The target is a glycoside hydrolase family 12 protein from Agaricomycetes: MKLTALSIYVILARCAAASQMLTGQWTCVDSGAYELCQNLWGEDNGTGSQNATLYSASGDSISWSTTYTWSGGQYDVKSYSSVNQLSANGMLLSDITSAPTSWDWEYQEISSDLVADVSYDIWVGTTPDDPGSNTTTFEIMIWVSTEGGAGPLGSQVASDISVGGYTWNLYEGPNTYWETISFVTTEGNLNNFSSDLKDFFDYLVANYGVSDSDYLQAVESGTEPFTGSATLYTSSFYVVVNT

The starting binder is a nanobody: QVQLVESGGGLVQAGDSLRLSCAASGRPVSSASMGWFRQALGKEREFVAVITRNYGTTYYTDSVKGRFTISRDNAKNTVYLQMNSLKPEDTAVYYCARRIPYSPLSYYETSGYAYWGQGTQVTVSS

Co-folded model of the target and the binder:
Amino acid sequence: MKLTALSIYVILARCAAASQMLTGQWTCVDSGAYELCQNLWGEDNGTGSQNATLYSASGDSISWSTTYTWSGGQYDVKSYSSVNQLSANGMLLSDITSAPTSWDWEYQEISSDLVADVSYDIWVGTTPDDPGSNTTTFEIMIWVSTEGGAGPLGSQVASDISVGGYTWNLYEGPNTYWETISFVTTEGNLNNFSSDLKDFFDYLVANYGVSDSDYLQAVESGTEPFTGSATLYTSSFYVVVNT
Amino acid sequence: QVQLVESGGGLVQAGDSLRLSCAASGRPVSSASMGWFRQALGKEREFVAVITRNYGTTYYTDSVKGRFTISRDNAKNTVYLQMNSLKPEDTAVYYCARRIPYSPLSYYETSGYAYWGQGTQVTVSS
Repeated sequence: MKLTALSIYVILARCAAASQMLTGQWTCVDSGAYELCQNLWGEDNGTGSQNATLYSASGDSISWSTTYTWSGGQYDVKSYSSVNQLSANGMLLSDITSAPTSWDWEYQEISSDLVADVSYDIWVGTTPDDPGSNTTTFEIMIWVSTEGGAGPLGSQVASDISVGGYTWNLYEGPNTYWETISFVTTEGNLNNFSSDLKDFFDYLVANYGVSDSDYLQAVESGTEPFTGSATLYTSSFYVVVNT
Repeated sequence: QVQLVESGGGLVQAGDSLRLSCAASGRPVSSASMGWFRQALGKEREFVAVITRNYGTTYYTDSVKGRFTISRDNAKNTVYLQMNSLKPEDTAVYYCARRIPYSPLSYYETSGYAYWGQGTQVTVSS
């Protein structure tokens, strides 16, 4: 009888994978190198609900999902549920030698009326402090996906540019007291994105007035829903900023 | 769940000093920018001081610069406001607040803060 040992090892693997669900407007959890937040900053722009689920963090990598339903406020962002890379905060741009990143993601559920992006959101300013002082100069976004005609702030200022091993349309516009610059994929959904963020920084320093004497104030990756329903699953994500 | 509890308020005379404490639970004070606001009777809640998460840089409203000092003790999970040379116009309820994570909303506005304490009264008599 050859059946006695195979059942036990499956139980042990299951115990290591306990997930944690976040449901509150501002709820966050720290895990490894990252902080995962709900960040429902625009929830009053519409009607709906959202949760984020942390699955694992190991080494420099993290796995999570975001599940939501939003209606109303068709031009207004409801949230930016995201992970923040904690060690990147306050690094001087001119000190960065590389910033390798990888993002493996997929939609597991999607409504036909979805309007959303999947993006990096990177804050830069004249001091190493978090965003929120008058020192923020640029918000840099990298849209690895757009659904339902979601578009970034501002006007298109370049088309089909080659940065970080991919092609992009570039958008720029003023926000409250900073400029927002967004790289938007021209290759469709980049479900297995792999690049070096330094390539994006160098491009903007050379061409769009970003100062390499400025600091990273935050490095985030997540999703902006405008309307619709989705489950966005990240099986593996990392960003490492080397100096 | 994040909770903030202020203490150390009281009745003092002009020129005196007080130290306010904000005991935090649920999450470290080091994982967010932390602020103090105050609300005088019949007025809007106004910014007093903030200490930033990334580097612990401090910012103050002009009327308290050189007199007030914000600090934090990560081991005690506590934020302090040391108030020296108190004036009658410093009379207010003082609130501790925790920033919305990674928000571009101003350090100096209530809308940039996610969690608030219940406040502690400071009264400065002439």

The site consists largely of target loops. The binder's second complementarity-determining region (CDR2) meets the target's acidic Asp129 and Asp130, while CDR3 spreads over a surface that includes target Trp26, Trp123, Tyr177 and Trp178. Numbering is sequential along each chain, without an antibody scheme, and residues are the binder's unless marked as the target's. None of these binders has been made or tested, so all structures and effects on binding are predictions. Each mutant is built on, and compared with, the best design so far.

## Mutant 1: position 55

Changing tyrosine 55 to serine in CDR2 is predicted to improve binding. The ring rests against target Gly90 and Pro128, whereas serine hydrogen-bonds to target Asp129. A small hydroxyl side chain seems well suited to this acidic edge, and Ser55 is kept.

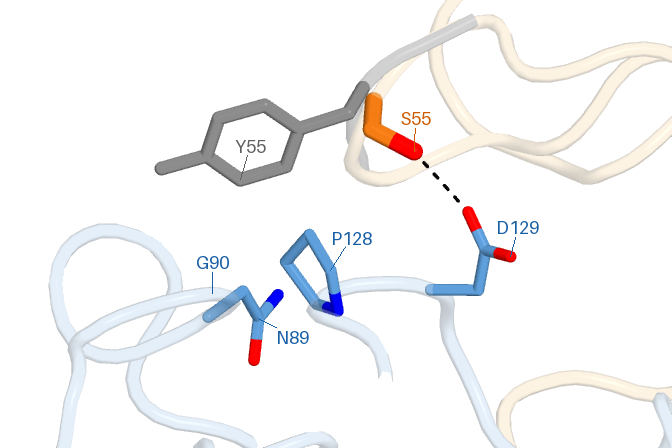
Tyrosine 55 (old side chain, gray) to serine (new, orange), with target Asn89, Gly90, Pro128 and Asp129 in blue. In every panel, a dashed line is a polar contact in that particular model; the description keeps to bonds found in a majority of the models.

## Mutant 2: positions 102 and 107

Tyrosine 102 to threonine and tyrosine 107 to threonine, both in CDR3, give a predicted gain. Position 102 trades hydrogen bonds with target Asn84 and Asn89 for bonds with target Glu220 and Asn39, settling against target Trp123 and Pro131. Thr107 gives up the ring's packing but retains a backbone bond to target Gly132. Both substitutions are carried forward, though their contributions cannot be separated.

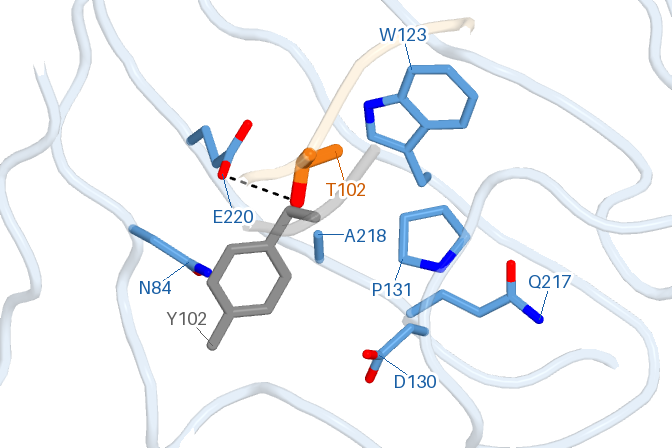
Tyrosine 102 to threonine, with target Asn84, Trp123, Pro131 and Glu220.

## Mutant 3: positions 54 and 105

With asparagine 54 to arginine in CDR2 and leucine 105 to phenylalanine in CDR3, predicted binding is reduced. Asn54 hydrogen-bonds to the target backbone at Pro128, Asp129 and Gln217; the longer arginine reaches target Leu86 and Asn89 instead. Phenylalanine, like leucine, touches target Trp41. Losing the asparagine's network is a plausible cause, but either substitution could contribute.

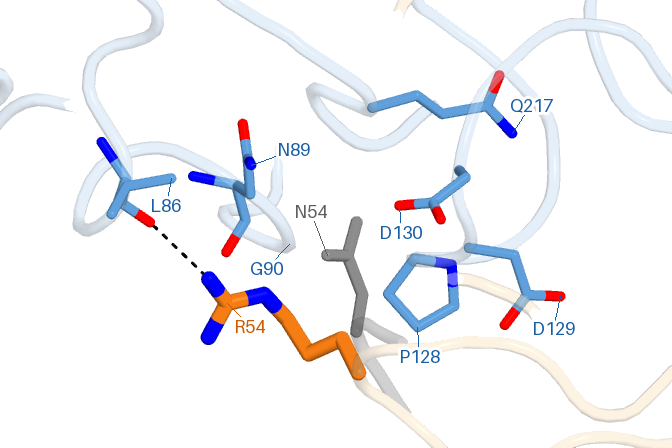
Asparagine 54 to arginine, with target Leu86, Asn89, Pro128, Asp129 and Gln217.

## Mutant 4: position 107

Threonine 107 to leucine is computed to be unfavorable. Leucine lies against target Gly132 and Ser133 and keeps the backbone bond, but has no hydroxyl to bond with that glycine. Neighboring Tyr108 also loses its bond to target Asn134. The added packing apparently cannot replace these polar contacts.

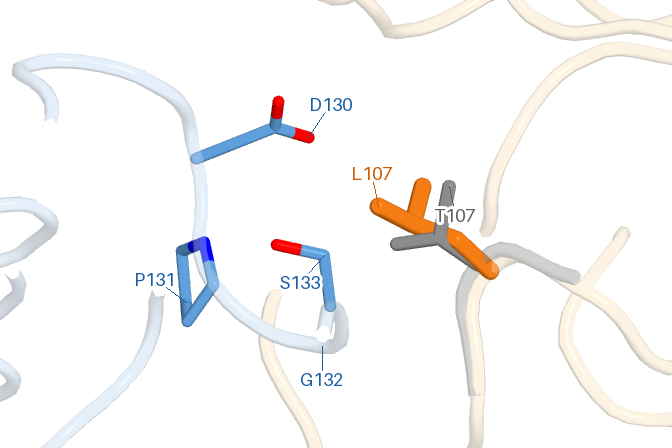
Threonine 107 to leucine, beside target Gly132 and Ser133.

## Mutant 5: position 100

Isoleucine 100 to lysine in CDR3 brings a large predicted loss. Both side chains touch target Trp26, although Leu105 loses contact with target Trp41. The contacts hardly explain so large an effect; partly burying a charge against an aromatic ring may be costly.

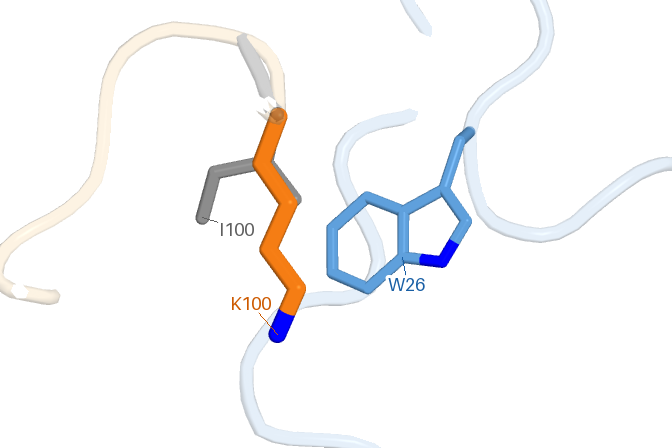
Isoleucine 100 to lysine, beside target Trp26.

## Mutant 6: position 106

Serine 106 to leucine in CDR3 is predicted to be advantageous. Serine only grazes the target, while leucine reaches target Thr176, Tyr177 and Trp178. Covering this aromatic patch with a hydrophobic side chain probably outweighs Pro104's lost contact with the same tryptophan. Leu106 joins Ser55, Thr102 and Thr107 in the best design so far.

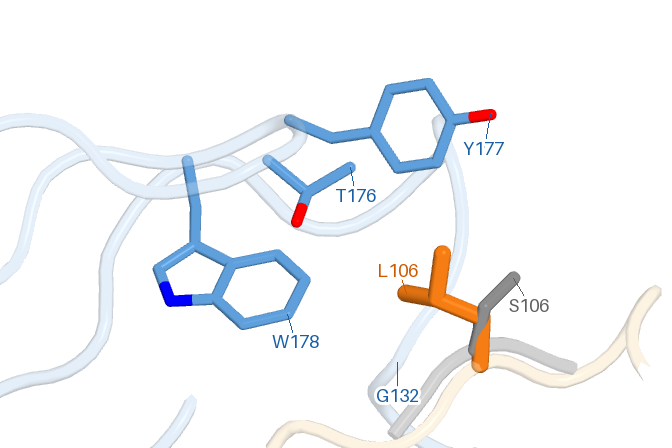
Serine 106 to leucine, with target Thr176, Tyr177 and Trp178.

## Mutant 7: positions 101 and 107

Proline 101 to asparagine, paired with threonine 107 to serine, is predicted to impair binding severely. Asparagine exchanges proline's packing against target Trp26, Cys37 and Asn39 for a hydrogen bond to target Glu35, which loses its salt bridge with Arg53. Ser107 scarcely reaches target Gly132. Removing proline's rigid ring may loosen CDR3, but neither substitution is tested alone.

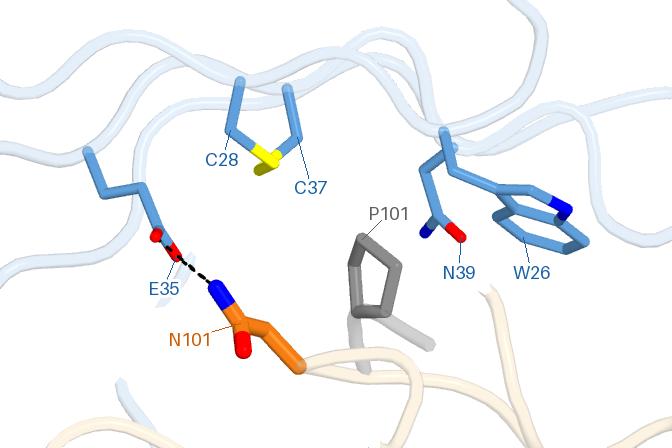
Proline 101 to asparagine, with target Trp26, Glu35, Cys37 and Asn39.

## Mutant 8: position 102

Threonine 102 to asparagine leaves predicted binding essentially unchanged. Contact with target Trp123 goes, but the hydrogen bonds to target Asn39 and Glu220 remain, suggesting that either compact polar residue can serve. Thr102 stays.

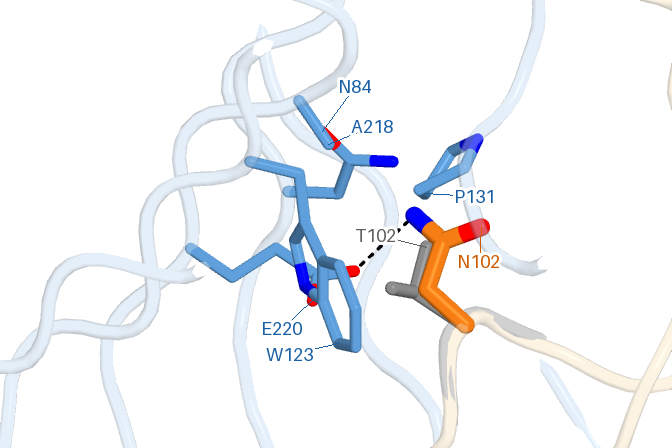
Threonine 102 to asparagine, with target Trp123, Pro131 and Glu220.

## Mutant 9: positions 54 and 108

Together, asparagine 54 to isoleucine and tyrosine 108 to threonine are predicted to be damaging. Nonpolar isoleucine keeps contact with target Asn89 but none of asparagine's hydrogen bonds. In CDR3, the shorter Thr108 loses tyrosine's hold on target Ser133 and Asn134. Either loss could account for the result.

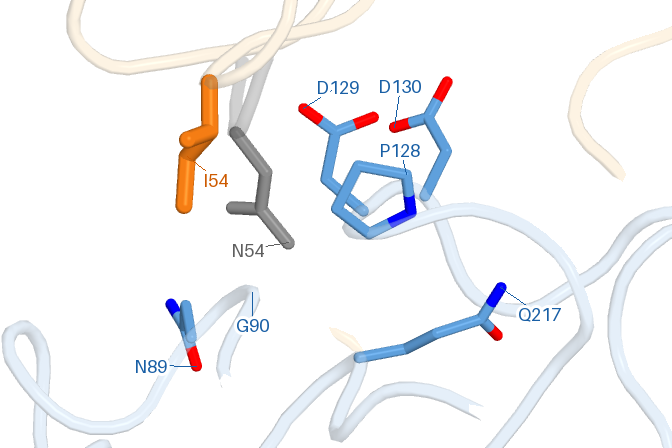
Asparagine 54 to isoleucine, with target Asn89, Pro128, Asp129, Asp130 and Gln217.

## Mutant 10: position 106

Leucine 106 to methionine reduces predicted binding. Methionine covers the same aromatic patch and also touches target Gly132 and Ser133, while Tyr108 loses its bond to target Asn134. That loss, or the cost of ordering a more flexible side chain, may outweigh the broader contact.

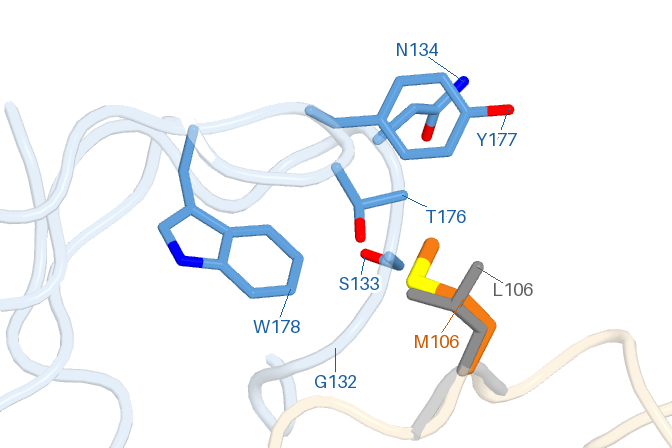
Leucine 106 to methionine, with target Gly132, Ser133, Tyr177 and Trp178.

## Mutant 11: position 108

Tyrosine 108 to arginine gives a predicted loss. Arginine leaves target Ser133 and Asn134 for a salt bridge with target Asp130, which loses its hydrogen bonds to Ser33 and Arg53. The new charge seems to compete for an aspartate that already has partners.

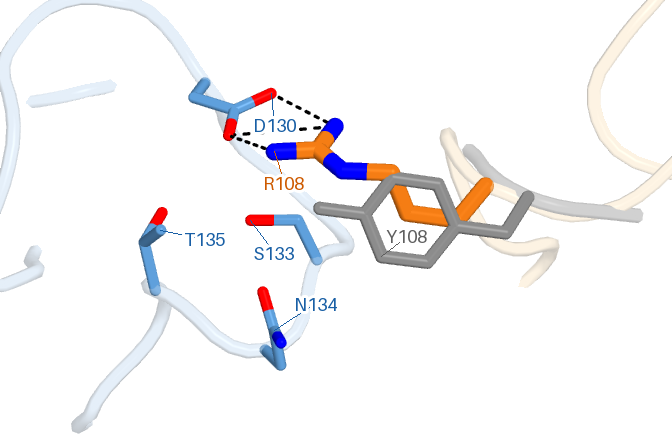
Tyrosine 108 to arginine, with target Asp130, Ser133 and Asn134.

## Mutant 12: positions 33 and 104

Serine 33 to glycine in CDR1, with proline 104 to serine in CDR3, is computed to be strongly unfavorable. Glycine drops the hydrogen bond to target Asp130, and Ser104 only brushes target Trp41, against which proline rests. Arg53 and Asn54 lose hydrogen bonds too. Both substitutions could add flexibility, and their separate effects are unknown.

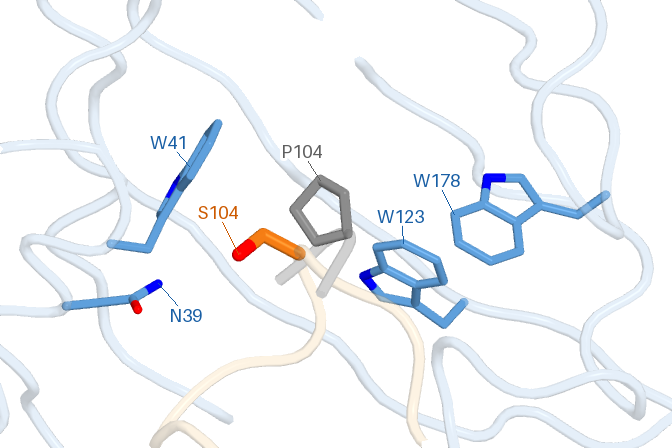
Proline 104 to serine, with target Trp41, Trp123 and Trp178.

## Mutant 13: position 103

Serine 103 to threonine in CDR3 is predicted to impair binding. Both residues sit against target Trp41, so the contacts offer no explanation. The extra methyl group may fit the loop poorly.

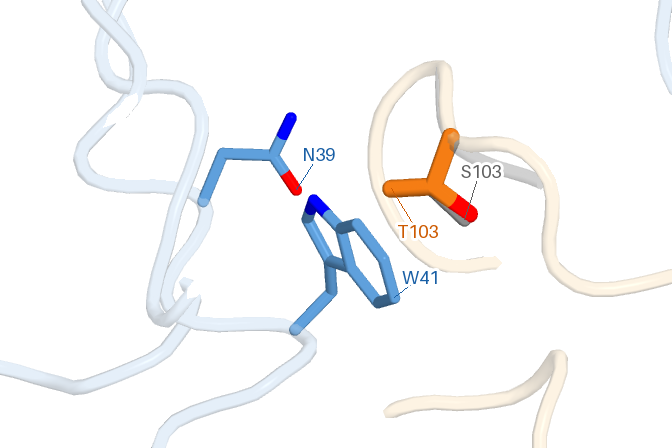
Serine 103 to threonine, beside target Asn39 and Trp41.

## Mutant 14: position 55

With serine 55 to leucine, predicted binding falls. Leucine leans on target Pro128, as the original tyrosine does, and forfeits the bond to target Asp129. Adjacent Asn54 also loses bonds to target Asp130 and Gln217. This again suggests that a small hydrogen-bond donor suits the position better than bulk.

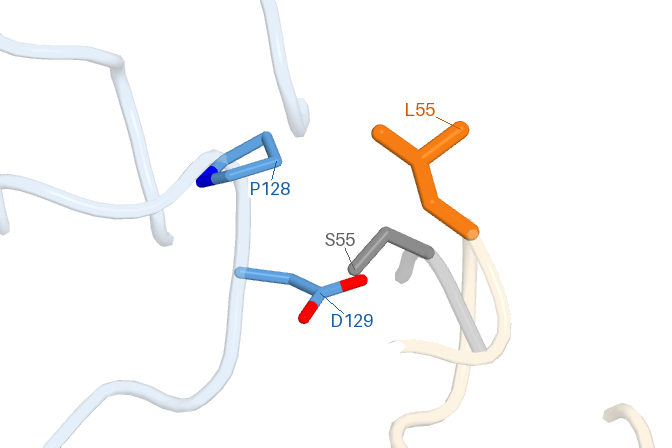
Serine 55 to leucine, beside target Pro128 and Asp129.

## Mutant 15: positions 103 and 105

Combining serine 103 to glycine with leucine 105 to tyrosine is computed to be unfavorable. Glycine largely lets go of target Trp41, while tyrosine preserves leucine's contact with it. Thr102 also stops touching target Trp123 and Pro131. CDR3 may sit less snugly, through either substitution or both.

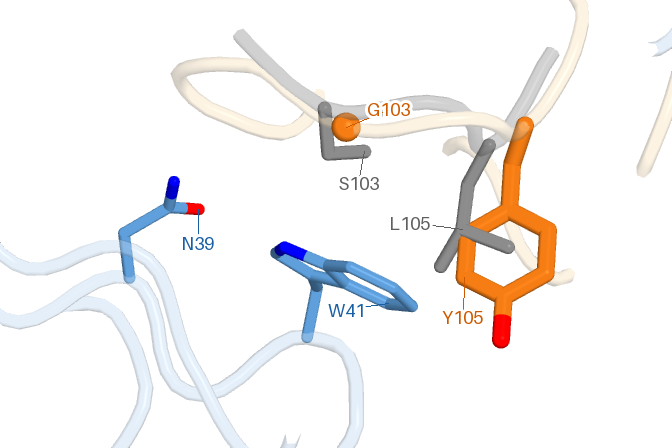
Serine 103 to glycine and leucine 105 to tyrosine, beside target Asn39 and Trp41.

## What the predictions favor

The best design overall is mutant 6: QVQLVESGGGLVQAGDSLRLSCAASGRPVSSASMGWFRQALGKEREFVAVITRNSGTTYYTDSVKGRFTISRDNAKNTVYLQMNSLKPEDTAVYYCARRIPTSPLLTYETSGYAYWGQGTQVTVSS

It carries tyrosine 55 to serine, tyrosine 102 to threonine, serine 106 to leucine and tyrosine 107 to threonine. Its predicted binding is greatly improved over the start, and its interface is modelled with confidence.

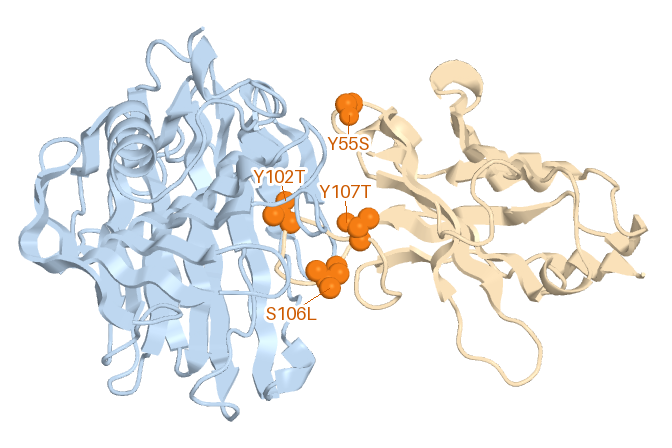
The final complex, with the target pale blue, the binder pale orange and the substituted side chains as orange spheres.

Along the target loop from Pro128 to Asn134, the predictions favor neutral hydrogen-bonding side chains: serine at 55, threonine at 107 and tyrosine at 108. Ser33 and Asn54 belong to this network, though they are changed only in paired substitutions. Near target Glu220, position 102 accepts threonine or asparagine.

On the aromatic surfaces, they favor hydrophobic cover: Ile100 on target Trp26, and Leu106 on target Tyr177 and Trp178. Small Ser103 is preferred beside target Trp41, and paired substitutions give less direct support for keeping Pro101, Pro104 and Leu105. The predictions argue against bulk at 55, leucine at 107, methionine at 106 and a positive charge at 100 or 108, even where the substitution adds a contact.